Predicted effects of CDR replacements in an antibody Fv against an ANR family transcriptional regulator

The surface covered by the binder is mostly helical, with a few loop residues at its edge. It combines nonpolar patches with many positively charged side chains. It belongs to an ANR family transcriptional regulator from Haemophilus parahaemolyticus, and the sequence used may be a single domain of that protein. The binder is an antibody Fv. All structures and binding outcomes reported here were computed with a model, not measured.

Target sequence: MQPLKNFTTLLESPEAYNARVRAVHLEKMAAREEKDKPRRHKLYTEAAELWEKAKALKQCADLMAYCERRKAYCLSTAALASK

Starting Fv sequence: VH: DVQLQESGPSLVKPSQTLSLTCSVTGDSISNYLWSWIRKFPGNRLEYMGYVLGRNNKSYNPSLKSRISITRDTSKNQYYLDLNSVTTEDTATYYCANDDVGYWGQGTLVTVSA VL: DIVLTQSPATLSVTPGNSVSLSCRASQSIFFDVHWYQQKSHESPRLLIKFIDERESGIPSRFSGSGSGTDFTLSINSVETEDFGMYFCQQSFFSPYTFGGGTKLEIK

In silico complex, binder last:
């Protein structure tokens, strides 16, 4: 557990940090899912929801921008998986 | 497959605007993050900025008001404008999609009187 | 800006031996560290993204590891086609930055 280790430099709550970590886990699972396209789509969509949650917890501007970039990537990649 | 190709002048005079076009085939620029990166003599890479979707842009602060990255989704192209260039802007310019690792072949732009 | 410091600047190796390339960040970064290879007269090629995810088509002798501020690209049993420049890059905070590179050359 390392949510507070970065807290002083990022001004990030433990809840926001945990959402980011869970989103990354879902992204890595989705990236490894090459055969089941509906599951790959679902994993990226769920990751995008977690990125939005992390952003919505009102972090510093740099972390908010980062979360928005990750969300956009996940949504675009989910759309490709459904094709 | 996705392909990116840079086009524009190879020689620009100091104080002018450097304008480059990235033409993308094989995917829509409405998806993903599309960027400009340059490599200076001596192997130093600099991330210049990106566009992401309709309203999301980010520019390297070192380039501040000199840089503009725009896109035209109907042509599937995005653009770099770099104002008030100097000889220090001499570099090979790449357009790229960082998220999936596609880069153009690069175009050398020399800024010289 | 997050400064990425790569070491060593030049690494000489006999083919068949293994090497590790270091990338150190000036502040803690999450998992958004990527590794590129660039050979003479070519565009950079993405090898590893997000610390340890090998890009499609990249040989398994390439691997990445690290956390916090310290990241490593490992090449197990270097082959002659592996010689060239290697760059790390972070995409955590803007501006995104590259390391200064490590030149991998034949010993």
């Amino acid at each position: 557990m390392q949510p507070l280790k970065n807290f002083t430099t990022l001004l990030e709550s433990p809840e926001a940090y945990n959402a980011r970590v869970r989103a990354v886990h879902l992204e890595k699972m989705a990236a490894r899912e090459e055969k089941d396209k509906p599951r790959r789509h679902k994993l990226y969509t769920e990751a995008a929801e977690l990125w939005e949650k992390a952003k919505a917890l009102k972090q510093c501007a740099d972390l908010m921008a980062y979360c928005e970039r990750r969300k956009a990537y996940c949504l675009s990649t989910a759309a490709l998986a459904s094709k | 497959d996705v392909q990116l190709q840079e086009s524009g002048p190879s020689l620009v005079k100091p104080s002018q605007t450097l304008s480059l076009t990235c033409s993308v085939t094989g995917d829509s620029i409405s998806n993903y993050l599309w960027s400009w990166i340059r490599k200076f003599p001596g192997n130093r890479l600099e991330y210049m900025g990106y566009v992401l979707g309709r309203n999301n842009k980010s520019y390297n602060p070192s380039l501040k008001s000199r840089i503009s990255i725009t896109r035209d989704t109907s042509k599937n192209q995005y653009y770099l404008d770099l104002n008030s260039v100097t000889t220090e802007d001499t570099a090979t310019y790449y357009c790229a999609n960082d998220d999936v690792g596609y880069w153009g072949q690069g175009t050398l732009v020399t800024v010289s009187a | 800006d997050i400064v990425l410091t790569q070491s060593p600047a030049t690494l000489s190796v006999t083919p068949g031996n293994s090497v590790s390339l270091s990338c150190r960040a000036s502040q803690s970064i999450f998992f958004d560290v990527h590794w590129y290879q660039q050979k003479s007269h070519e565009s950079p090629r993405l090898l590893i993204k997000f610390i340890d995810e090998r890009e499609s088509g990249i040989p398994s002798r390439f691997s990445g590891s690290g956390s916090g501020t310290d990241f490593t690209l490992s090449i197990n049993s270097v082959e002659t086609e592996d010689f060239g420049m290697y760059f790390c890059q972070q995409s955590f905070f803007s501006p995104y930055t590259f390391g200064g590179g490590t030149k991998l050359e034949i010993k």

Residues were numbered sequentially along each chain. The prefixes H: and L: mark the binder's heavy and light chains, and residues without a prefix belong to the target. In the starting model, H:Tyr32 lay against Tyr73, Ser76 and Leu80, while H:Tyr50 lay against Arg69. On the light chain, L:Phe30 sat among Arg20, Val21, Val24 and Tyr66. L:Asp52 and L:Glu53 formed salt bridges with Lys28, and L:Phe92 and L:Phe93 covered Leu10 and Leu63. This was the first parent sequence.

The first mutant carried L:Ser94→Trp, in CDR-L3. The replacement was predicted to be strongly deleterious. L:Ser94 had made no steady contact with the target, and the model found no reliable placement for the tryptophan. The added bulk may have been hard to accommodate. The parent sequence was kept.

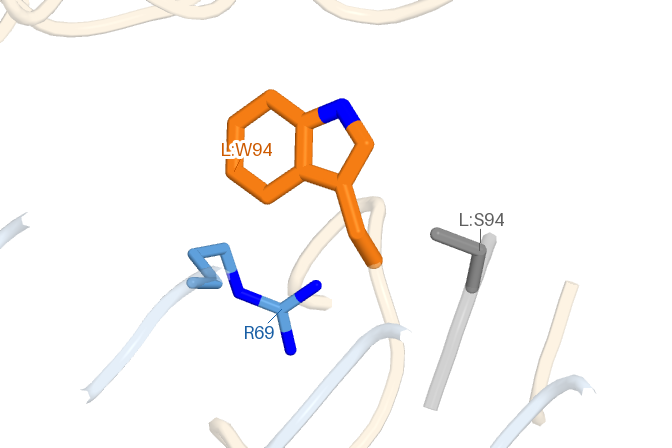
Close-up of L:Ser94→Trp near target Arg69, with the old side chain in gray, the new one in orange and the target in blue. Throughout, dashed lines are the polar contacts of just the one model drawn; the text follows the consensus of the predictions, so the two can differ.

The next mutant combined L:Phe30→Gln in CDR-L1 with L:Phe50→Ile in CDR-L2. Predicted affinity fell sharply. L:Phe30 had packed against Arg20, Val21, Val24 and Tyr66; L:Phe50 had packed against Arg70 and hydrogen-bonded to Lys28 through its own backbone. Neither new side chain was placed with confidence. A polar glutamine probably suited the nonpolar part of this site less well than phenylalanine, but the two effects could not be separated. The parent sequence was unchanged.

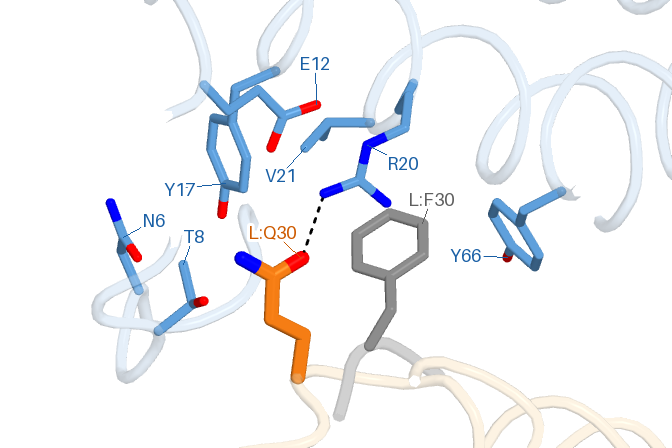
Close-up of L:Phe30→Gln with target residues Asn6, Thr8, Glu12, Tyr17, Arg20, Val21 and Tyr66.

L:Asp32→Val, in CDR-L1, was tested alone. The mutant underperformed the parent sequence in silico by a clear margin. L:Asp32 had both hydrogen-bonded to Tyr66 and packed against it, whereas valine kept only the packing, in a different overall pose. The likely cost was the lost hydrogen bond, which valine's nonpolar side chain cannot make. L:Asp32 was retained.

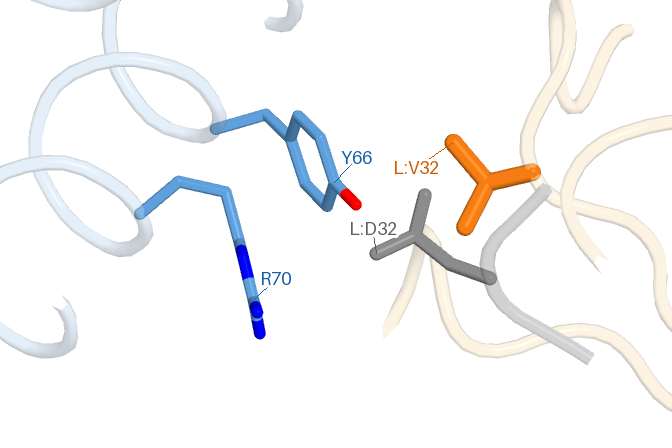
Close-up of L:Asp32→Val with target residues Tyr66 and Arg70.

Two neighbors in CDR-L1 were then exchanged together, L:Phe30→Tyr and L:Phe31→Leu. The double mutant was predicted to be strongly deleterious. In the parent sequence, L:Phe30 filled the site around Arg20, Val21, Val24 and Tyr66, and L:Phe31 lay on Val24 and Lys28. No dependable pose emerged for either replacement. Tyrosine's extra hydroxyl may have been unwelcome beside the valines, though the pair does not show which change mattered. Both phenylalanines stayed.

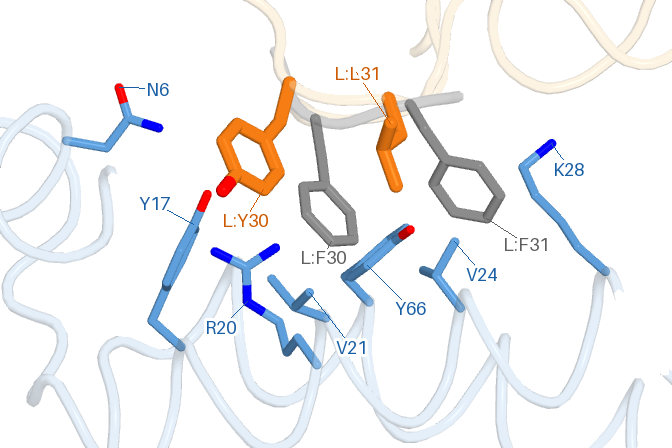
Close-up of L:Phe30→Tyr and L:Phe31→Leu, laid onto the earlier design's pose, with target residues Asn6, Tyr17, Arg20, Val21, Val24, Lys28 and Tyr66.

L:Asp32→Glu kept the negative charge at that position but lengthened the side chain. Predicted affinity decreased greatly. The parent aspartate contacted Tyr66 by packing and a hydrogen bond; the glutamate had no trustworthy placement. Since the charge was the same, the extra length is the likelier problem. The parent sequence again carried forward.

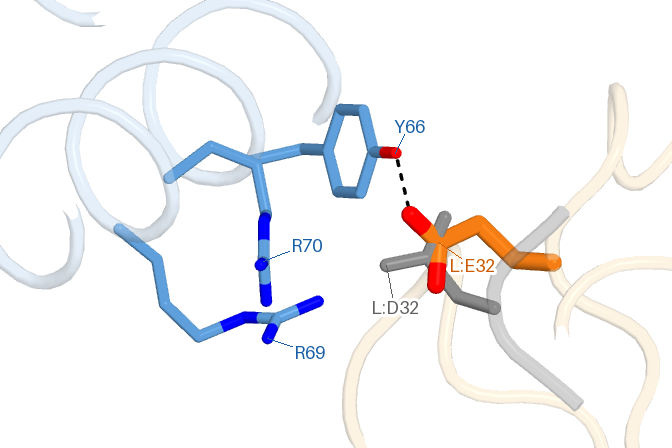
Close-up of L:Asp32→Glu with target residues Tyr66, Arg69 and Arg70.

L:Phe31→Asp replaced an aromatic side chain in CDR-L1 with a short acidic one. The mutant outperformed the parent sequence in silico by a large margin. L:Phe31 had packed against Val24 and Lys28; L:Asp31 still touched Val24 and formed a salt bridge with Arg70. The pose shifted: H:Asp99 gained a hydrogen bond to Ser76, while L:Phe93 lost its packing on Leu10, Asp62 and Leu63. The new pairing of opposite charges plausibly outweighed that loss. L:Asp31 became part of the parent sequence.

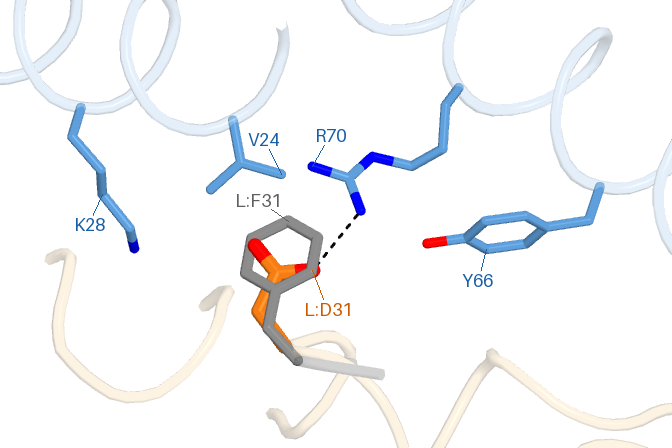
Close-up of L:Phe31→Asp with target residues Val24, Lys28, Tyr66 and Arg70.

In this new background, L:Phe30→Tyr was combined with L:Tyr96→Arg in CDR-L3. Predicted affinity fell steeply. L:Phe30 now packed against Arg20, Val21, Val24 and Trp51, and L:Tyr96 made only slight contact with Arg69. Neither replacement was confidently positioned. An arginine near Arg69 would bring like charges together, a possible penalty, but the separate contributions remain unknown. Neither change was kept.

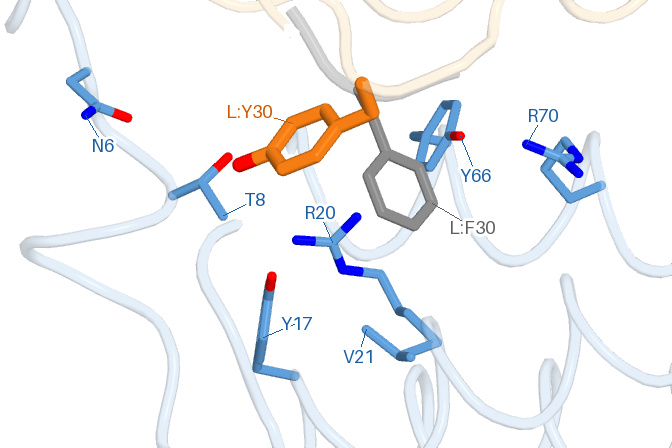
Close-up of L:Phe30→Tyr, laid onto the earlier design's pose, with target residues Asn6, Thr8, Tyr17, Arg20, Val21, Tyr66 and Arg70.

H:Tyr50→Pro, in CDR-H2, was a single replacement. It was predicted to be strongly deleterious. The tyrosine had only grazed Arg69, and the proline lacked a reliable pose. So small a lost contact does not explain so large an effect. H:Tyr50 was retained.

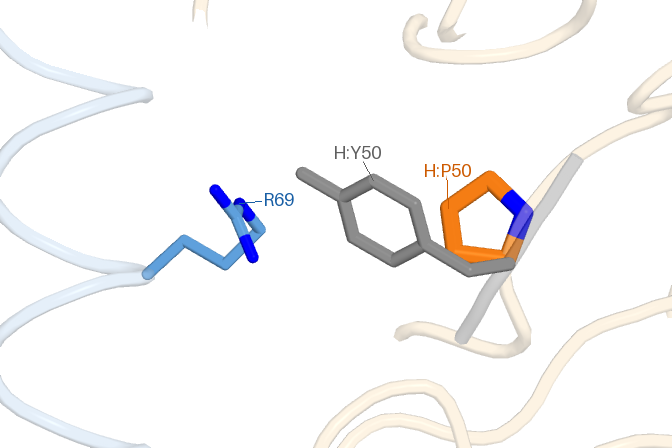
Close-up of H:Tyr50→Pro, laid onto the earlier design's pose, with target Arg69.

The next double mutant carried L:Gln27→Arg in CDR-L1 and L:Ser91→Asp in CDR-L3. It underperformed badly in silico. L:Gln27 had packed on Lys5 and hydrogen-bonded to its backbone; L:Arg27 held no steady contact. L:Ser91 had only brushed Tyr66, whereas L:Asp91 packed on Arg69 and formed a salt bridge with it. Elsewhere, the hydrogen bond from H:Asp99 to Ser76 and the packing of L:Phe30 on Arg20 disappeared. These losses may have offset the new salt bridge, but the contacts do not fully account for the size of the drop. The parent sequence stood.

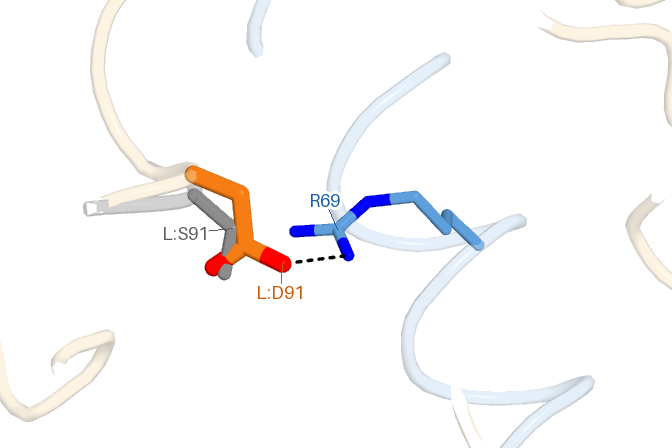
Close-up of L:Ser91→Asp with target Arg69.

H:Tyr32→Asn, in CDR-H1, was examined by itself. Predicted affinity decreased strongly. The tyrosine had packed against Ser76 and Leu80, and the asparagine found no confident position. A smaller, polar side chain would be expected to cover Leu80 less well. H:Tyr32 remained.

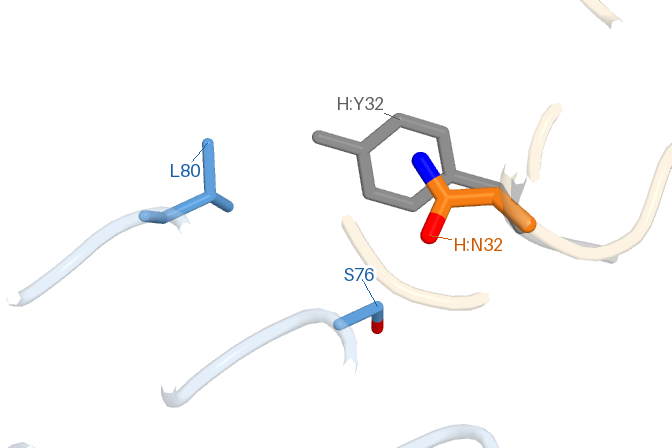
Close-up of H:Tyr32→Asn, laid onto the earlier design's pose, with target residues Ser76 and Leu80.

H:Asn56→Asp and L:Glu53→Thr, both in second CDR loops, were introduced together. The pair was predicted to be clearly deleterious. H:Asn56 had lightly touched Glu68, and H:Asp56 had no steady contact. L:Glu53 had packed on Lys28 and Ala31 and formed a salt bridge with Lys28, of which threonine preserved only a hydrogen bond to Lys28. In the shifted pose, L:Phe30 and L:Asp31 also left Val24. Loss of the charge pairing with Lys28 is a plausible contributor, though not an isolated one. The parent sequence was unaltered.

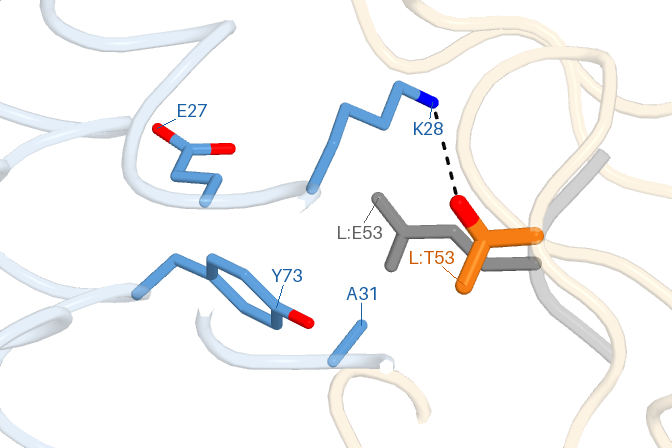
Close-up of L:Glu53→Thr with target residues Glu27, Lys28, Ala31 and Tyr73.

H:Tyr32→Asn returned alongside L:Lys49→Met, a framework replacement. This mutant was also predicted to be strongly deleterious. H:Tyr32 had packed on Ser76 and Leu80, and L:Lys49 had hydrogen-bonded to Tyr73. Neither new residue was placed reliably. The asparagine alone had already been predicted to be very harmful, so the effect of the methionine, which cannot replace that hydrogen bond with its side chain, stayed unclear. Both parent residues were kept.

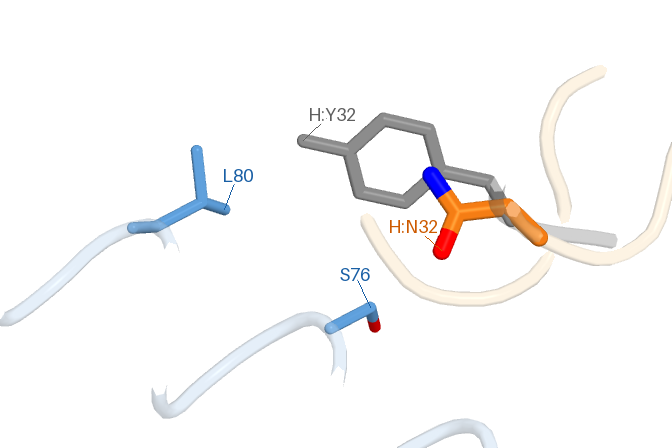
Close-up of H:Tyr32→Asn, laid onto the earlier design's pose, with target residues Ser76 and Leu80.

H:Asn56→Thr in CDR-H2 was paired with H:Asp99→Tyr in CDR-H3. The combination was predicted to be neutral. H:Asn56 gave up its faint contact with Glu68. H:Asp99 had packed on Tyr73 and hydrogen-bonded to Ser76; H:Tyr99 instead packed on Ala72, Tyr73 and Ser76, and its side chain hydrogen-bonded to the backbone of Arg69. The broader aromatic contact may have compensated for the lost acidic group. With no predicted gain, the parent sequence was retained.

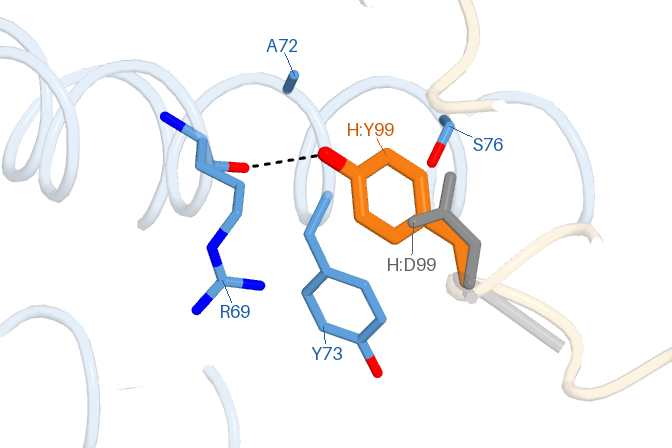
Close-up of H:Asp99→Tyr with target residues Arg69, Ala72, Tyr73 and Ser76.

H:Tyr32→Trp was joined with L:Asp32→Pro. Predicted affinity fell heavily. H:Trp32 packed on Tyr73, Ser76, Thr77 and Leu80, and its backbone hydrogen-bonded to Ser76, so contact there grew. L:Asp32, however, had hydrogen-bonded to Tyr66 and formed a salt bridge with Arg70, while proline only packed on Tyr66. Removing the acidic group probably hurt, but the tryptophan's own effect cannot be read from this pair. Neither replacement was adopted.

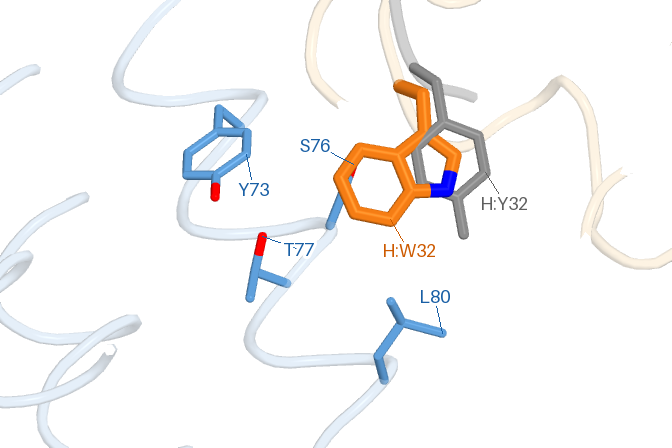
Close-up of H:Tyr32→Trp with target residues Tyr73, Ser76, Thr77 and Leu80.

H:Val100→His in CDR-H3 was combined with L:Ser91→Gly in CDR-L3. The double mutant was predicted to be beneficial, by a clear margin. H:Val100 had barely reached Leu80, whereas H:His100 packed on Ser76 and Leu80 and hydrogen-bonded to Ser76 and Thr77. L:Gly91, like the serine before it, only skimmed Tyr66. The histidine's polar ring suits this mix of hydroxyls and nonpolar surface, a likely source of the gain, although glycine's share was not isolated. Contacts from H:Asp99 to Ser76, L:Asp31 to Val24 and L:Asp32 to Arg70 were lost. Both replacements entered the parent sequence.

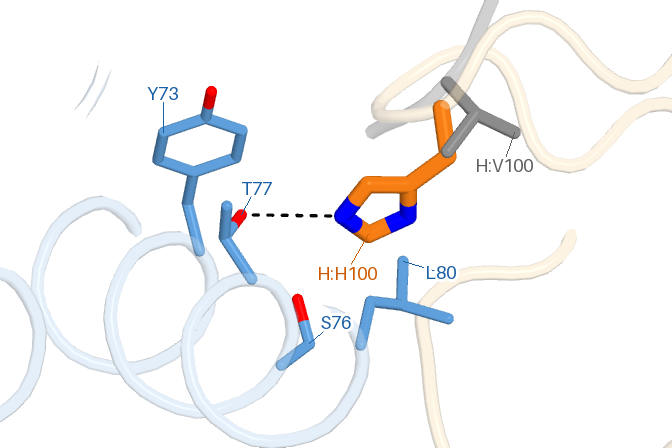
Close-up of H:Val100→His with target residues Tyr73, Ser76, Thr77 and Leu80.

The best sequence overall was this last mutant, carrying L:Phe31→Asp, H:Val100→His and L:Ser91→Gly. It was predicted to be far better than the starting Fv. Whether it binds in reality is unknown.

Final Fv sequence: VH: DVQLQESGPSLVKPSQTLSLTCSVTGDSISNYLWSWIRKFPGNRLEYMGYVLGRNNKSYNPSLKSRISITRDTSKNQYYLDLNSVTTEDTATYYCANDDHGYWGQGTLVTVSA VL: DIVLTQSPATLSVTPGNSVSLSCRASQSIFDDVHWYQQKSHESPRLLIKFIDERESGIPSRFSGSGSGTDFTLSINSVETEDFGMYFCQQGFFSPYTFGGGTKLEIK

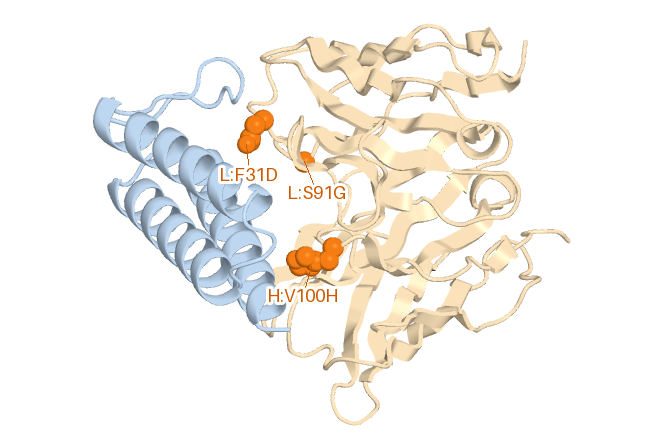
The whole final complex, with the target in pale blue, the binder in pale orange and the side chains that differ from the start as orange spheres.

Taken together, the predictions favored a binder that matches acidic side chains to this target's basic ones and reserves aromatic side chains for its nonpolar patches. At L:31, a short acid facing Arg70 was strongly preferred to phenylalanine. L:Asp52 and L:Glu53 served Lys28, and in the final model H:Asp27 and H:Asp99 paired with Lys83 and Arg69. L:Asp32 appeared to need both its acidic group and its short length beside Tyr66: valine and glutamate each scored worse alone, and proline did so in a pair.

Aromatic residues were favored at L:Phe30, near Arg20, Val24 and Trp51, and at H:Tyr32, over Ser76 and Leu80. The evidence is firmer for H:Tyr32, where asparagine failed in silico by itself; every change at L:Phe30 came with another. H:Tyr50 also tolerated proline poorly in the model. At H:100, a side chain able both to pack and to hydrogen-bond near Ser76 and Thr77 looked favorable, with the caveat that L:Gly91 arrived with it.

The predictions advised against a bulky tryptophan at L:94 and, more tentatively, against losing the acid at L:53 or placing arginine at L:96 near Arg69. They also cautioned against counting contacts alone: L:Asp91 and H:Trp32 both gained contacts within mutants that were predicted to bind much less well.